# Side-chain swaps in a minibinder against a bacterial metal-sulfur cluster assembly factor

The target is a bacterial metal-sulfur cluster assembly factor.

Target sequence: MTGIKAAARLIPHPGRRPAEPKEAPVTEPAALDAEAVRTALRGVLDPELGLDIVSLGLVETIESAPGNLSVGLIMTALACPLHGHLAREAEAALRRAAPGGTAVSVRVLDAPAWTPVRMAPEARRRLGW

Starting minibinder: SEYSERDRRINLRNWRAVREDFLEILEDEYLSGEDRRRAERSLRKVRRAIRLLEKEEVSDDDWREVKRIFKDVMPTALEVLDSIEERRRARQ

In silico complex, binder last:
């Protein structure tokens, strides 16, 4: 117990509001957790390999916070000419999964490099690799 | 060609990383003689993919060849890496 005191503290008191104040302002939708993000993205297929972008190891960053979801994708060395399309499909899938009002952004990253070791073992088996 | 300059840049970065993977494979003490020959052949193909993508003008035929090389060498990289790891684990 530090000698906090004193004059009125600027730090908010830890008191709890009465139970009926569940009207705490709803200012931002709840954040979607990383596994829920990956689950939604498993619906997005790479058109050249026919496998989902999660199994291919293309999901590099997930930044999820209340009201805001940002995902960074990398691309395979196959250089799918549709990578802008993949980003848009991923964005749509996340918008369907996220709470209403969540700002969703998906972008293609230039780094790190993709190599095949990023693939899930099941994805390797499905390709016959 | 339907590939953009950004597509080429991303591909080159990835292919150069794959080249480094094969160079590391070739230095691994658990690499068998058979897999060394496979890795050496694959490294030559990887270098060819890089040369095609480094051309001033990358044609549609060049991109098709890069795709062909991708489907050839990526399984090889994974198979050789698995064999190296299996041999490493067997050495207690």
């Amino acid at each position: 117990m530090t000698g906090i005191k004193a004059a009125a503290r600027l730090i908010p008191h830890p008191g709890r509001r009465p139970a009926e104040p569940k009207e705490a302002p709803v200012t931002e939708p709840a954040a979607l957790d990383a596994e829920a993000v990956r689950t939604a993205l498993r619906g997005v297929l790479d058109p050249e390999l026919g496998l989902d972008i999660v199994s291919l190891g293309l999901v590099e960053t997930i930044e999820s916070a209340p009201g805001n979801l940002s995902v960074g994708l990398i691309m395979t060395a196959l250089a799918c000419p549709l990578h802008g399309h993949l980003a848009r499909e991923a964005e749509a899938a996340l918008r369907r999964a996220a709470p209403g009002g969540t700002a969703v952004s998906v972008r293609v990253l230039d780094a790190p490099a993709w190599t095949p070791v990023r693939m899930a073992p099941e994805a390797r088996r499905r390709l016959g690799w | 060609s339907e590939y953009s300059e950004r597509d080429r840049r991303i591909n080159l970065r990835n292919w150069r990383a794959v080249r480094e993977d094969f160079l590391e494979i070739l230095e691994d003490e658990y690499l068998s003689g058979e897999d060394r020959r496979r890795a050496e052949r694959s490294l030559r193909k990887v270098r060819r993919a890089i040369r095609l993508l480094e051309k001033e003008e990358v044609s549609d035929d060049d991109w098709r060849e890069v795709k062909r090389i991708f489907k050839d060498v990526m399984p090889t990289a994974l198979e050789v890496l698995d064999s190296i790891e299996e041999r490493r684990r067997a050495r207690q």

All structures and binding effects described here are computed predictions, and none has been measured.

## E27->R + R41->E

This mutant ranks about level with the starting design, which remains the template, the design on which swaps are made. The charge reversals lie in binder helices 1 and 2, and neither position has a steady target contact before or after.

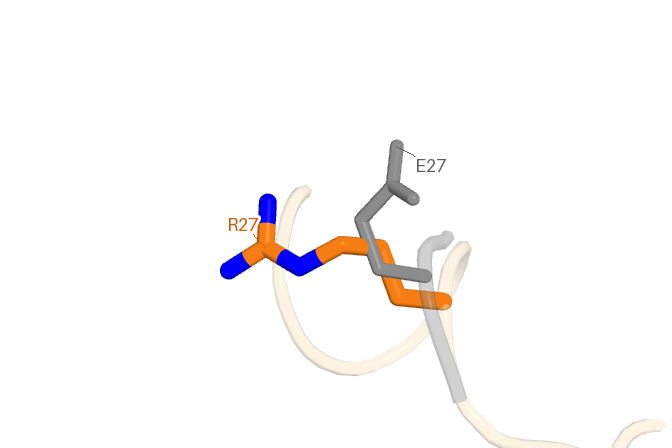
E27->R, with the old side chain in gray and the new in orange; target residues, blue in the close-ups, are too distant to appear here. Throughout, dashed lines are the polar contacts of just the one model drawn; the description keeps to bonds found in a majority of the models.

## I10->P + F70->A

The pair ranks far lower and is discarded. In binder helix 3, F70 lies against target T76, A77, L78, W114 and W129, whereas alanine reaches only L78. Proline at binder position 10 loses isoleucine's faint contacts and may distort helix 1, where R6 lets go of target V108 and D110. Either the lost aromatic packing or a disturbed helix could explain the drop.

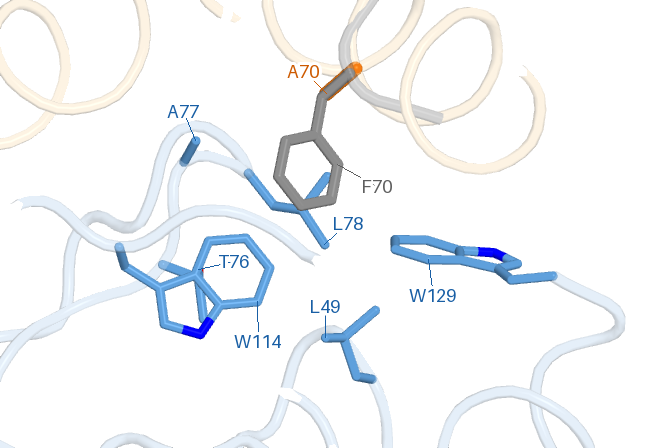
F70->A with target L49, T76, A77, L78, W114 and W129.

## E27->R

Alone, this swap leaves the ranking essentially unchanged and is not kept. Neither side chain engages the target, which probably makes the charge here unimportant.

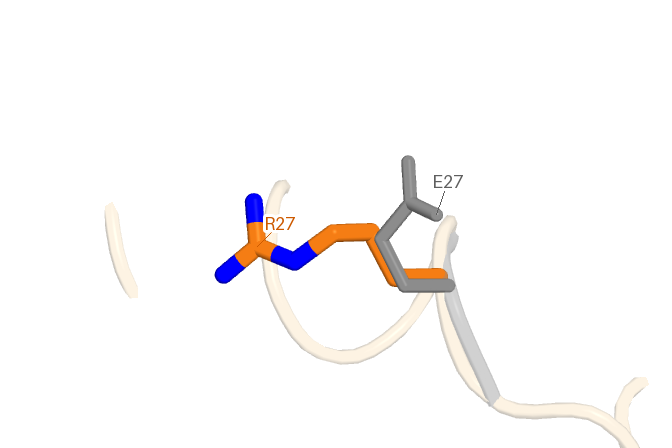
E27->R, with no target residue near enough to draw.

## D7->T + D21->M

This mutant ranks far higher and becomes the template. Both swaps remove a negative charge from binder helix 1. D7 hydrogen-bonds to target H83, while threonine only brushes C80, P81 and H83 in this model. D21 grazes target T115, while the longer, nonpolar methionine rests against P116. Uncharged side chains may be easier to bury against these surfaces, but neither swap can be credited individually.

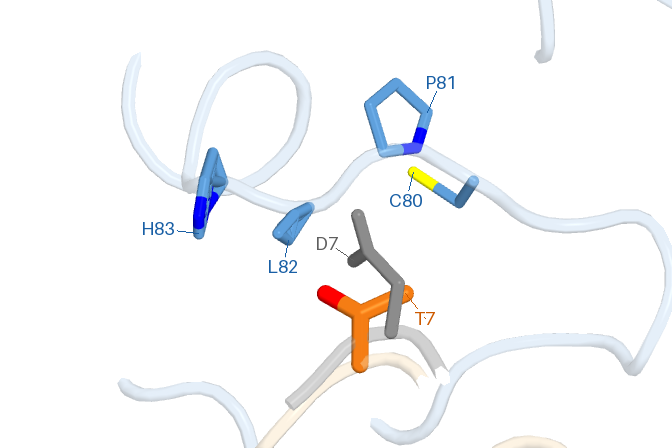
D7->T with target C80, P81, L82 and H83.

## K71->Y

The tyrosine mutant ranks higher and is the new template, carrying T7, M21 and Y71. In binder helix 3, K71 only skims target E48 and L78. The tyrosine ring settles against target L49 and W129, and this hydrophobic contact is the likely source of the gain. Binder T7 also moves against target A79 and C80.

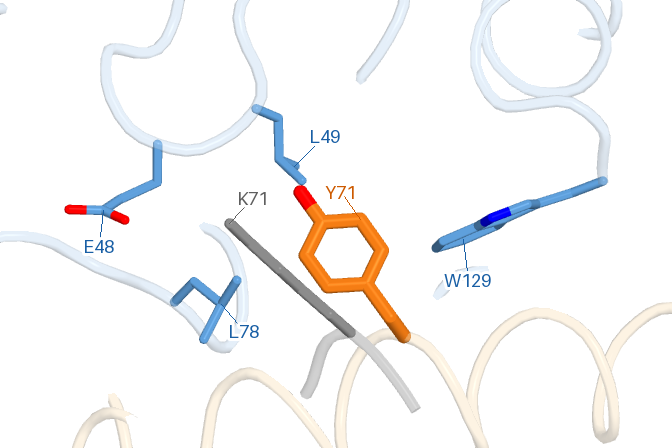
K71->Y with target E48, L49, L78 and W129.

## N14->T + P75->Y

Together these swaps rank far lower, so the template stands. The amide of N14, in binder helix 1, hydrogen-bonds to the backbone of target M75, T76 and W114. The shorter threonine stays against A77 and W114 but forms none of those bonds. In binder helix 3, tyrosine preserves the contact of P75 with target W129. The lost bonds are a plausible cause, though removing the proline may also matter.

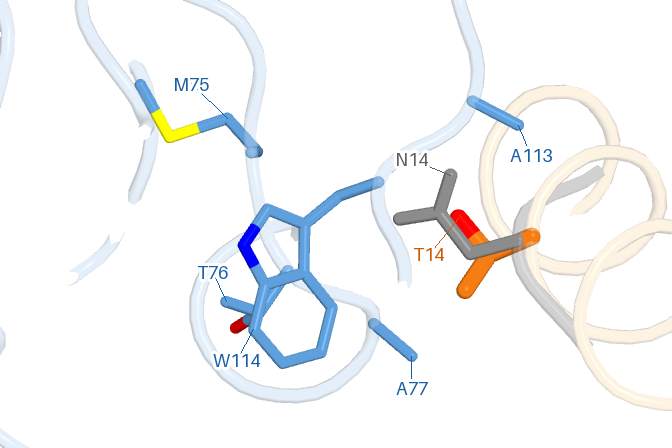
N14->T with target M75, T76, A77, A113 and W114.

## N14->H

Histidine ranks far lower than the template and is rejected. It retains the backbone hydrogen bond to target W114 but loses those to M75 and T76, and binder N11 shifts from target A79 to A77. This site appears to need asparagine's particular reach and arrangement of donor and acceptor, which neither histidine nor threonine reproduces.

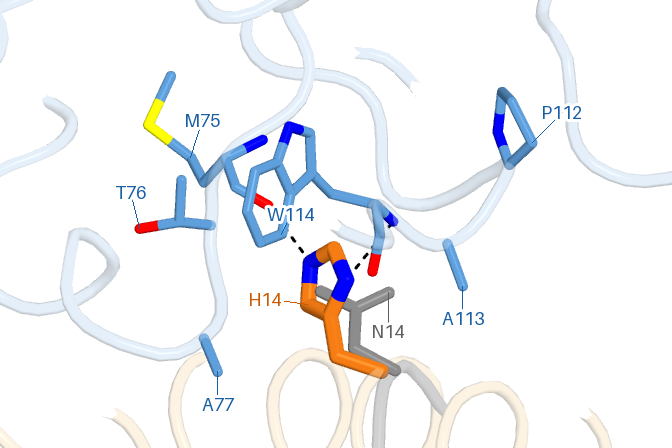
N14->H, with the old binder laid onto the new pose, beside target M75, T76, A77, P112, A113 and W114.

## Y3->M + M21->K

The ranking barely moves, and the template is retained. Y3, in the binder's opening loop, gives up a faint contact with target P81, and lysine at position 21 loses methionine's contact with target P116. That contact therefore seems dispensable. The earlier gain from D7->T + D21->M may owe more to T7 or to removing an aspartate.

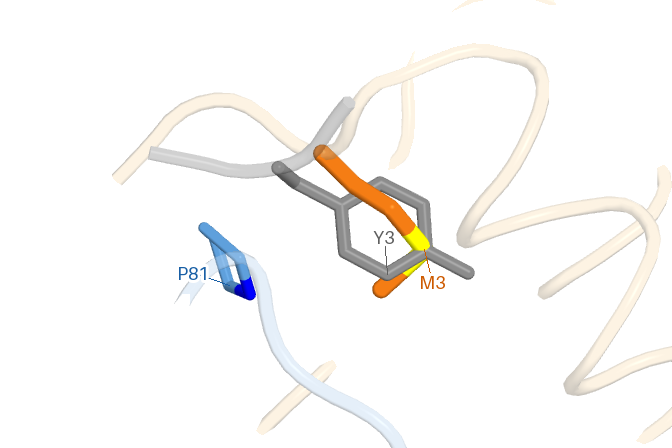
Y3->M with target P81.

## R6->I

This mutant ranks on a par with the template and is not adopted. R6, in binder helix 1, forms a salt bridge with target D110, lies along V108 and hydrogen-bonds to its backbone. Isoleucine makes no steady contact, and the hydrogen bond from binder T7 to target H83 also disappears. These polar interactions seem to add little, perhaps because water competes for them.

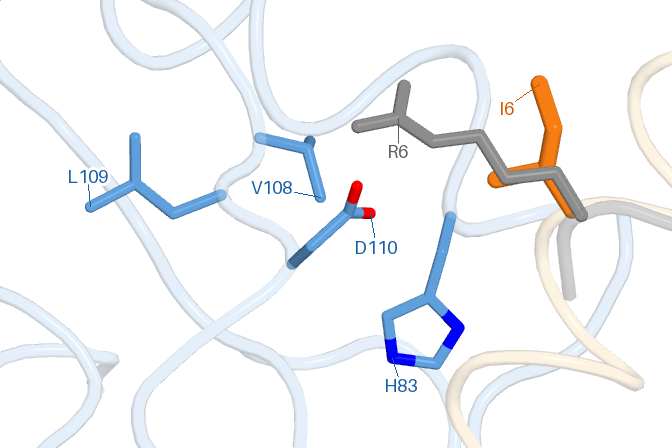
R6->I with target H83, V108, L109 and D110.

## R6->M + P75->A

The combination ranks far lower and is dropped. Methionine trades the contacts of binder R6 with target V108 and D110 for one with H83, while alanine at binder position 75 still meets target W129. Because R6->I sheds the same arginine contacts without penalty, suspicion falls on the loss of proline, although this mutant does not isolate it.

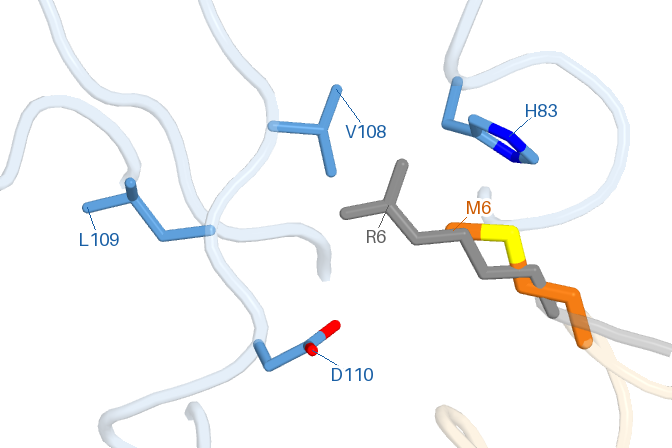
R6->M with target H83, V108, L109 and D110.

## E2->L

No appreciable change in rank follows, and the template stays. E2, in the binder's opening loop, has no steady target contact in the template. Leucine merely grazes target P81, probably burying too little surface to matter.

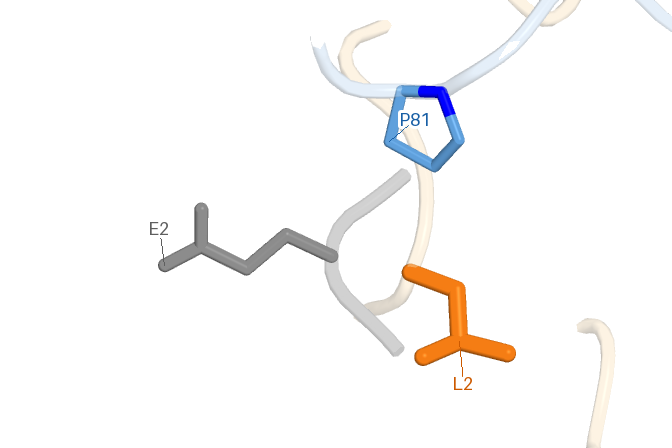
E2->L with target P81.

## E27->R + L53->A

This pair also ranks about the same and is not carried forward. Neither binder position, in helices 1 and 2 respectively, engages the target with either side chain. Elsewhere, binder R13 shifts from target A111 and A113 toward D110, with no evident cost.

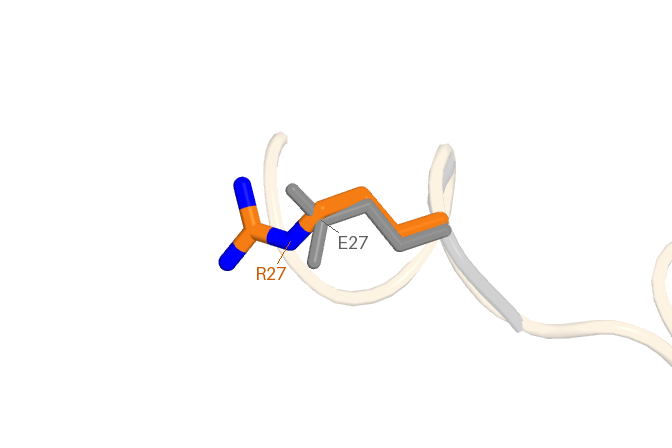
E27->R, with no target residue within drawing range.

## E2->L + K67->R

The mutant holds roughly the template's rank and does not replace it. Leucine at binder position 2 finds no steady partner. In binder helix 3, arginine reproduces both the salt bridge of K67 with target E48 and its contact with target L78. Either long, positively charged side chain appears to serve.

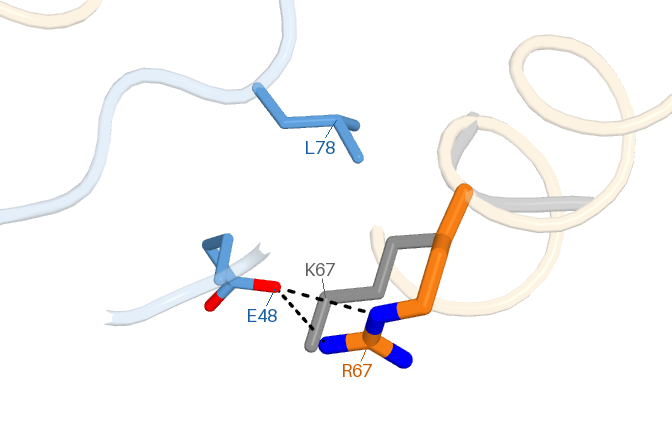
K67->R with target E48 and L78.

## V18->S + P75->F

These swaps rank far lower and are set aside. V18, in binder helix 1, sits against target T115, whereas the small, polar serine only skims T115 and P116. Binder N11 and W15 lose their backbone hydrogen bonds to target A79 and A77, respectively. Phenylalanine at binder position 75 maintains contact with target W129. Looser packing at position 18 may contribute, but its effect is confounded with the loss of proline.

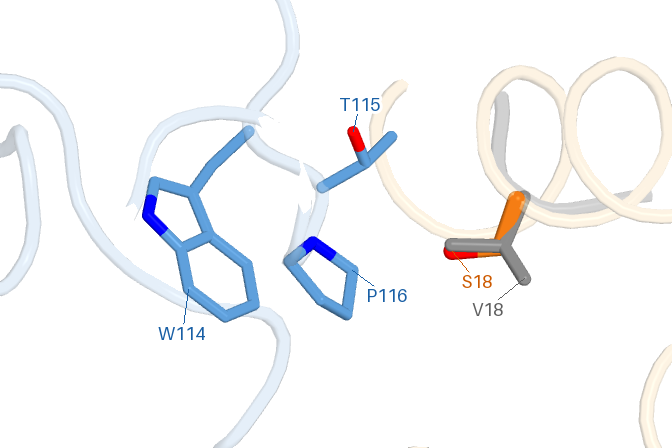
V18->S with target W114, T115 and P116.

## A17->Y + L78->W

The bulkier pair ranks far lower, leaving the template in place. Tyrosine in binder helix 1 makes firmer contact with target A113 than alanine does. Tryptophan in binder helix 3 keeps leucine's contacts with target P116, V117 and R124 and adds W129. However, binder R9 loses its salt bridge to target D110, and R13 leaves A111. One or both rings may be too large for the interface to seat as before.

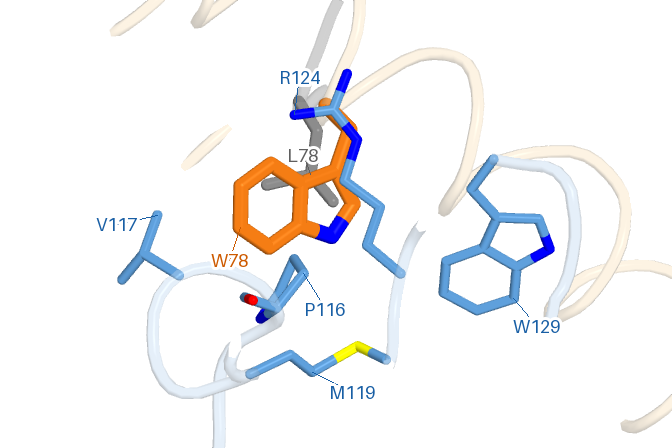
Binder L78->W with target P116, V117, M119, R124 and W129.

## Y3->R + L81->I

The result is a near tie, and the template is kept. Arginine in the binder's opening loop lightly touches target P81 and H83, where tyrosine brushes P81. At position 81 in binder helix 3, leucine and isoleucine both just reach target V117. Such marginal contacts probably leave little to gain or lose.

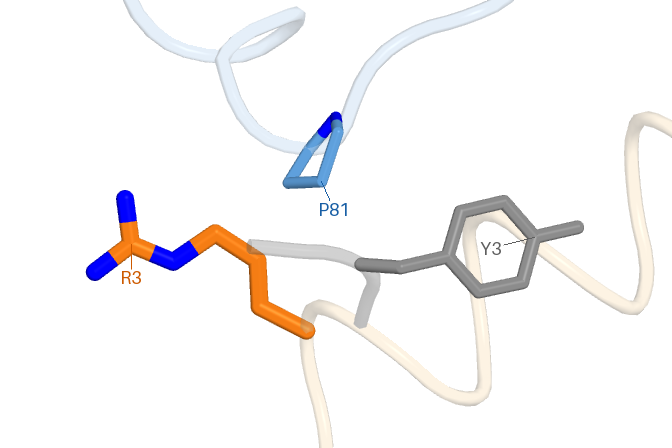
Y3->R, with the old binder laid onto the new pose, beside target P81.

## Y71->K + L78->V

This mutant ranks lower and is not retained. Restoring lysine at binder position 71 removes the ring's contacts with target L49 and W129. The shorter valine at binder position 78 still meets target R124 but loses P116 and V117. Both swaps thin the hydrophobic face of helix 3, but undoing the favorable K71->Y could account for the decline by itself.

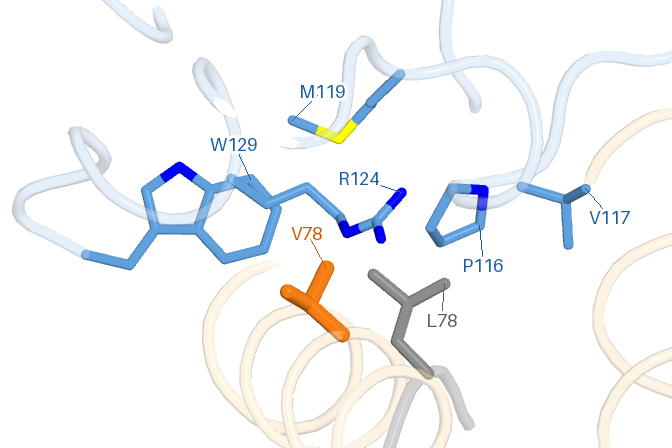
Binder L78->V with target P116, V117, M119, R124 and W129.

## P75->F

On its own, phenylalanine ranks far lower, and the template keeps its proline. Both residues contact target W129, while binder T7 loses target C80 and H83, and binder W63 loses target L78. The local contact does not explain the drop. This swap could also account for the result of V18->S + P75->F, leaving the role of V18 unresolved.

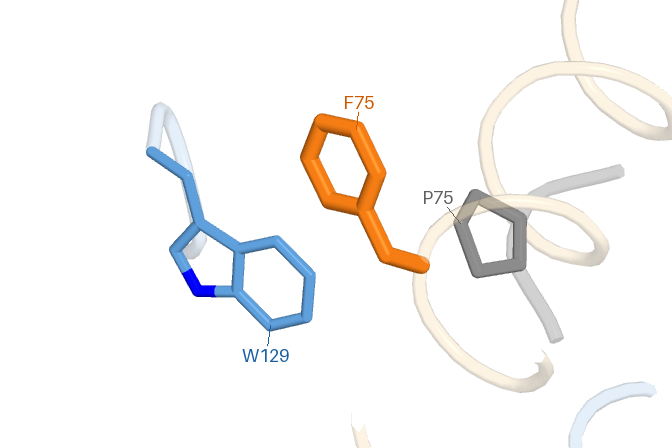
P75->F with target W129.

## P75->S

Serine likewise ranks far lower and is discarded. It still touches target W129, but binder T7 and N11 lose their hold on target A79. Since small and large replacements both fare poorly, crowding alone is an unlikely cause. Proline may impose a bend in helix 3 that positions its neighbors, or its ring may fit W129 especially well.

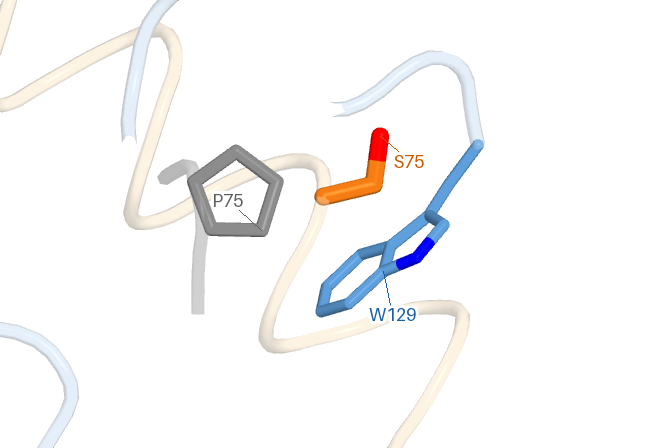
P75->S with target W129.

## The resulting design and what the target favors

The best design is the starting binder with D7->T + D21->M + K71->Y. It ranks far higher than the start, and its interface is predicted with confidence.

Final sequence: SEYSERTRRINLRNWRAVREMFLEILEDEYLSGEDRRRAERSLRKVRRAIRLLEKEEVSDDDWREVKRIFYDVMPTALEVLDSIEERRRARQ

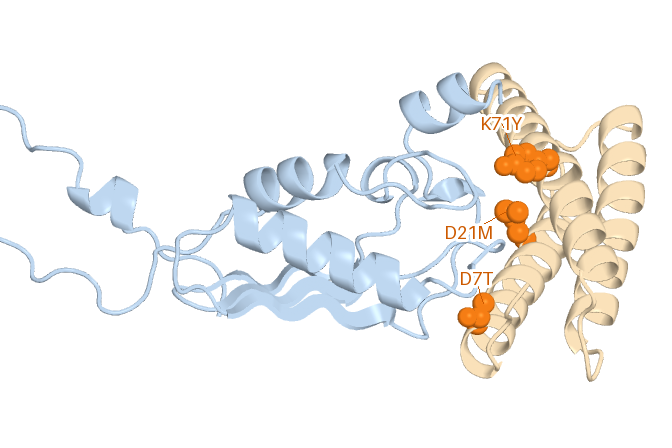
The final complex, with the target in pale blue, the binder in pale orange and side chains that differ from the start as orange spheres.

The predictions favor a binder whose helix 1 hydrogen-bonds to the backbone of the target's loops. Asparagine at binder position 14, linking target M75, T76 and W114, is the best-supported requirement on this helix. Binder N11, R13 and W15 add backbone bonds, although none is varied here. Threonine at binder position 7 and methionine at 21 are favored as a pair over aspartates, and lysine appears tolerated at 21.

On helix 3, the predictions favor a hydrophobic face against target L49, L78, W114, P116 and W129. Binder position 71 prefers tyrosine to lysine, and position 75 prefers proline to every alternative tried. Binder F70 and L78 are best retained, though the evidence comes only from paired swaps, and the unvaried M74 sits between them. Lysine or arginine at binder position 67 pairs with target E48, while binder D82 pairs with target R124.

The swaps at binder positions 2, 3, 27, 41, 53 and 81 make little predicted difference, as does removing the R6 salt bridge with isoleucine. The predictions argue against replacing N14 or P75, combining a helix 1 proline with loss of the F70 ring, or placing large aromatics at both 17 and 78.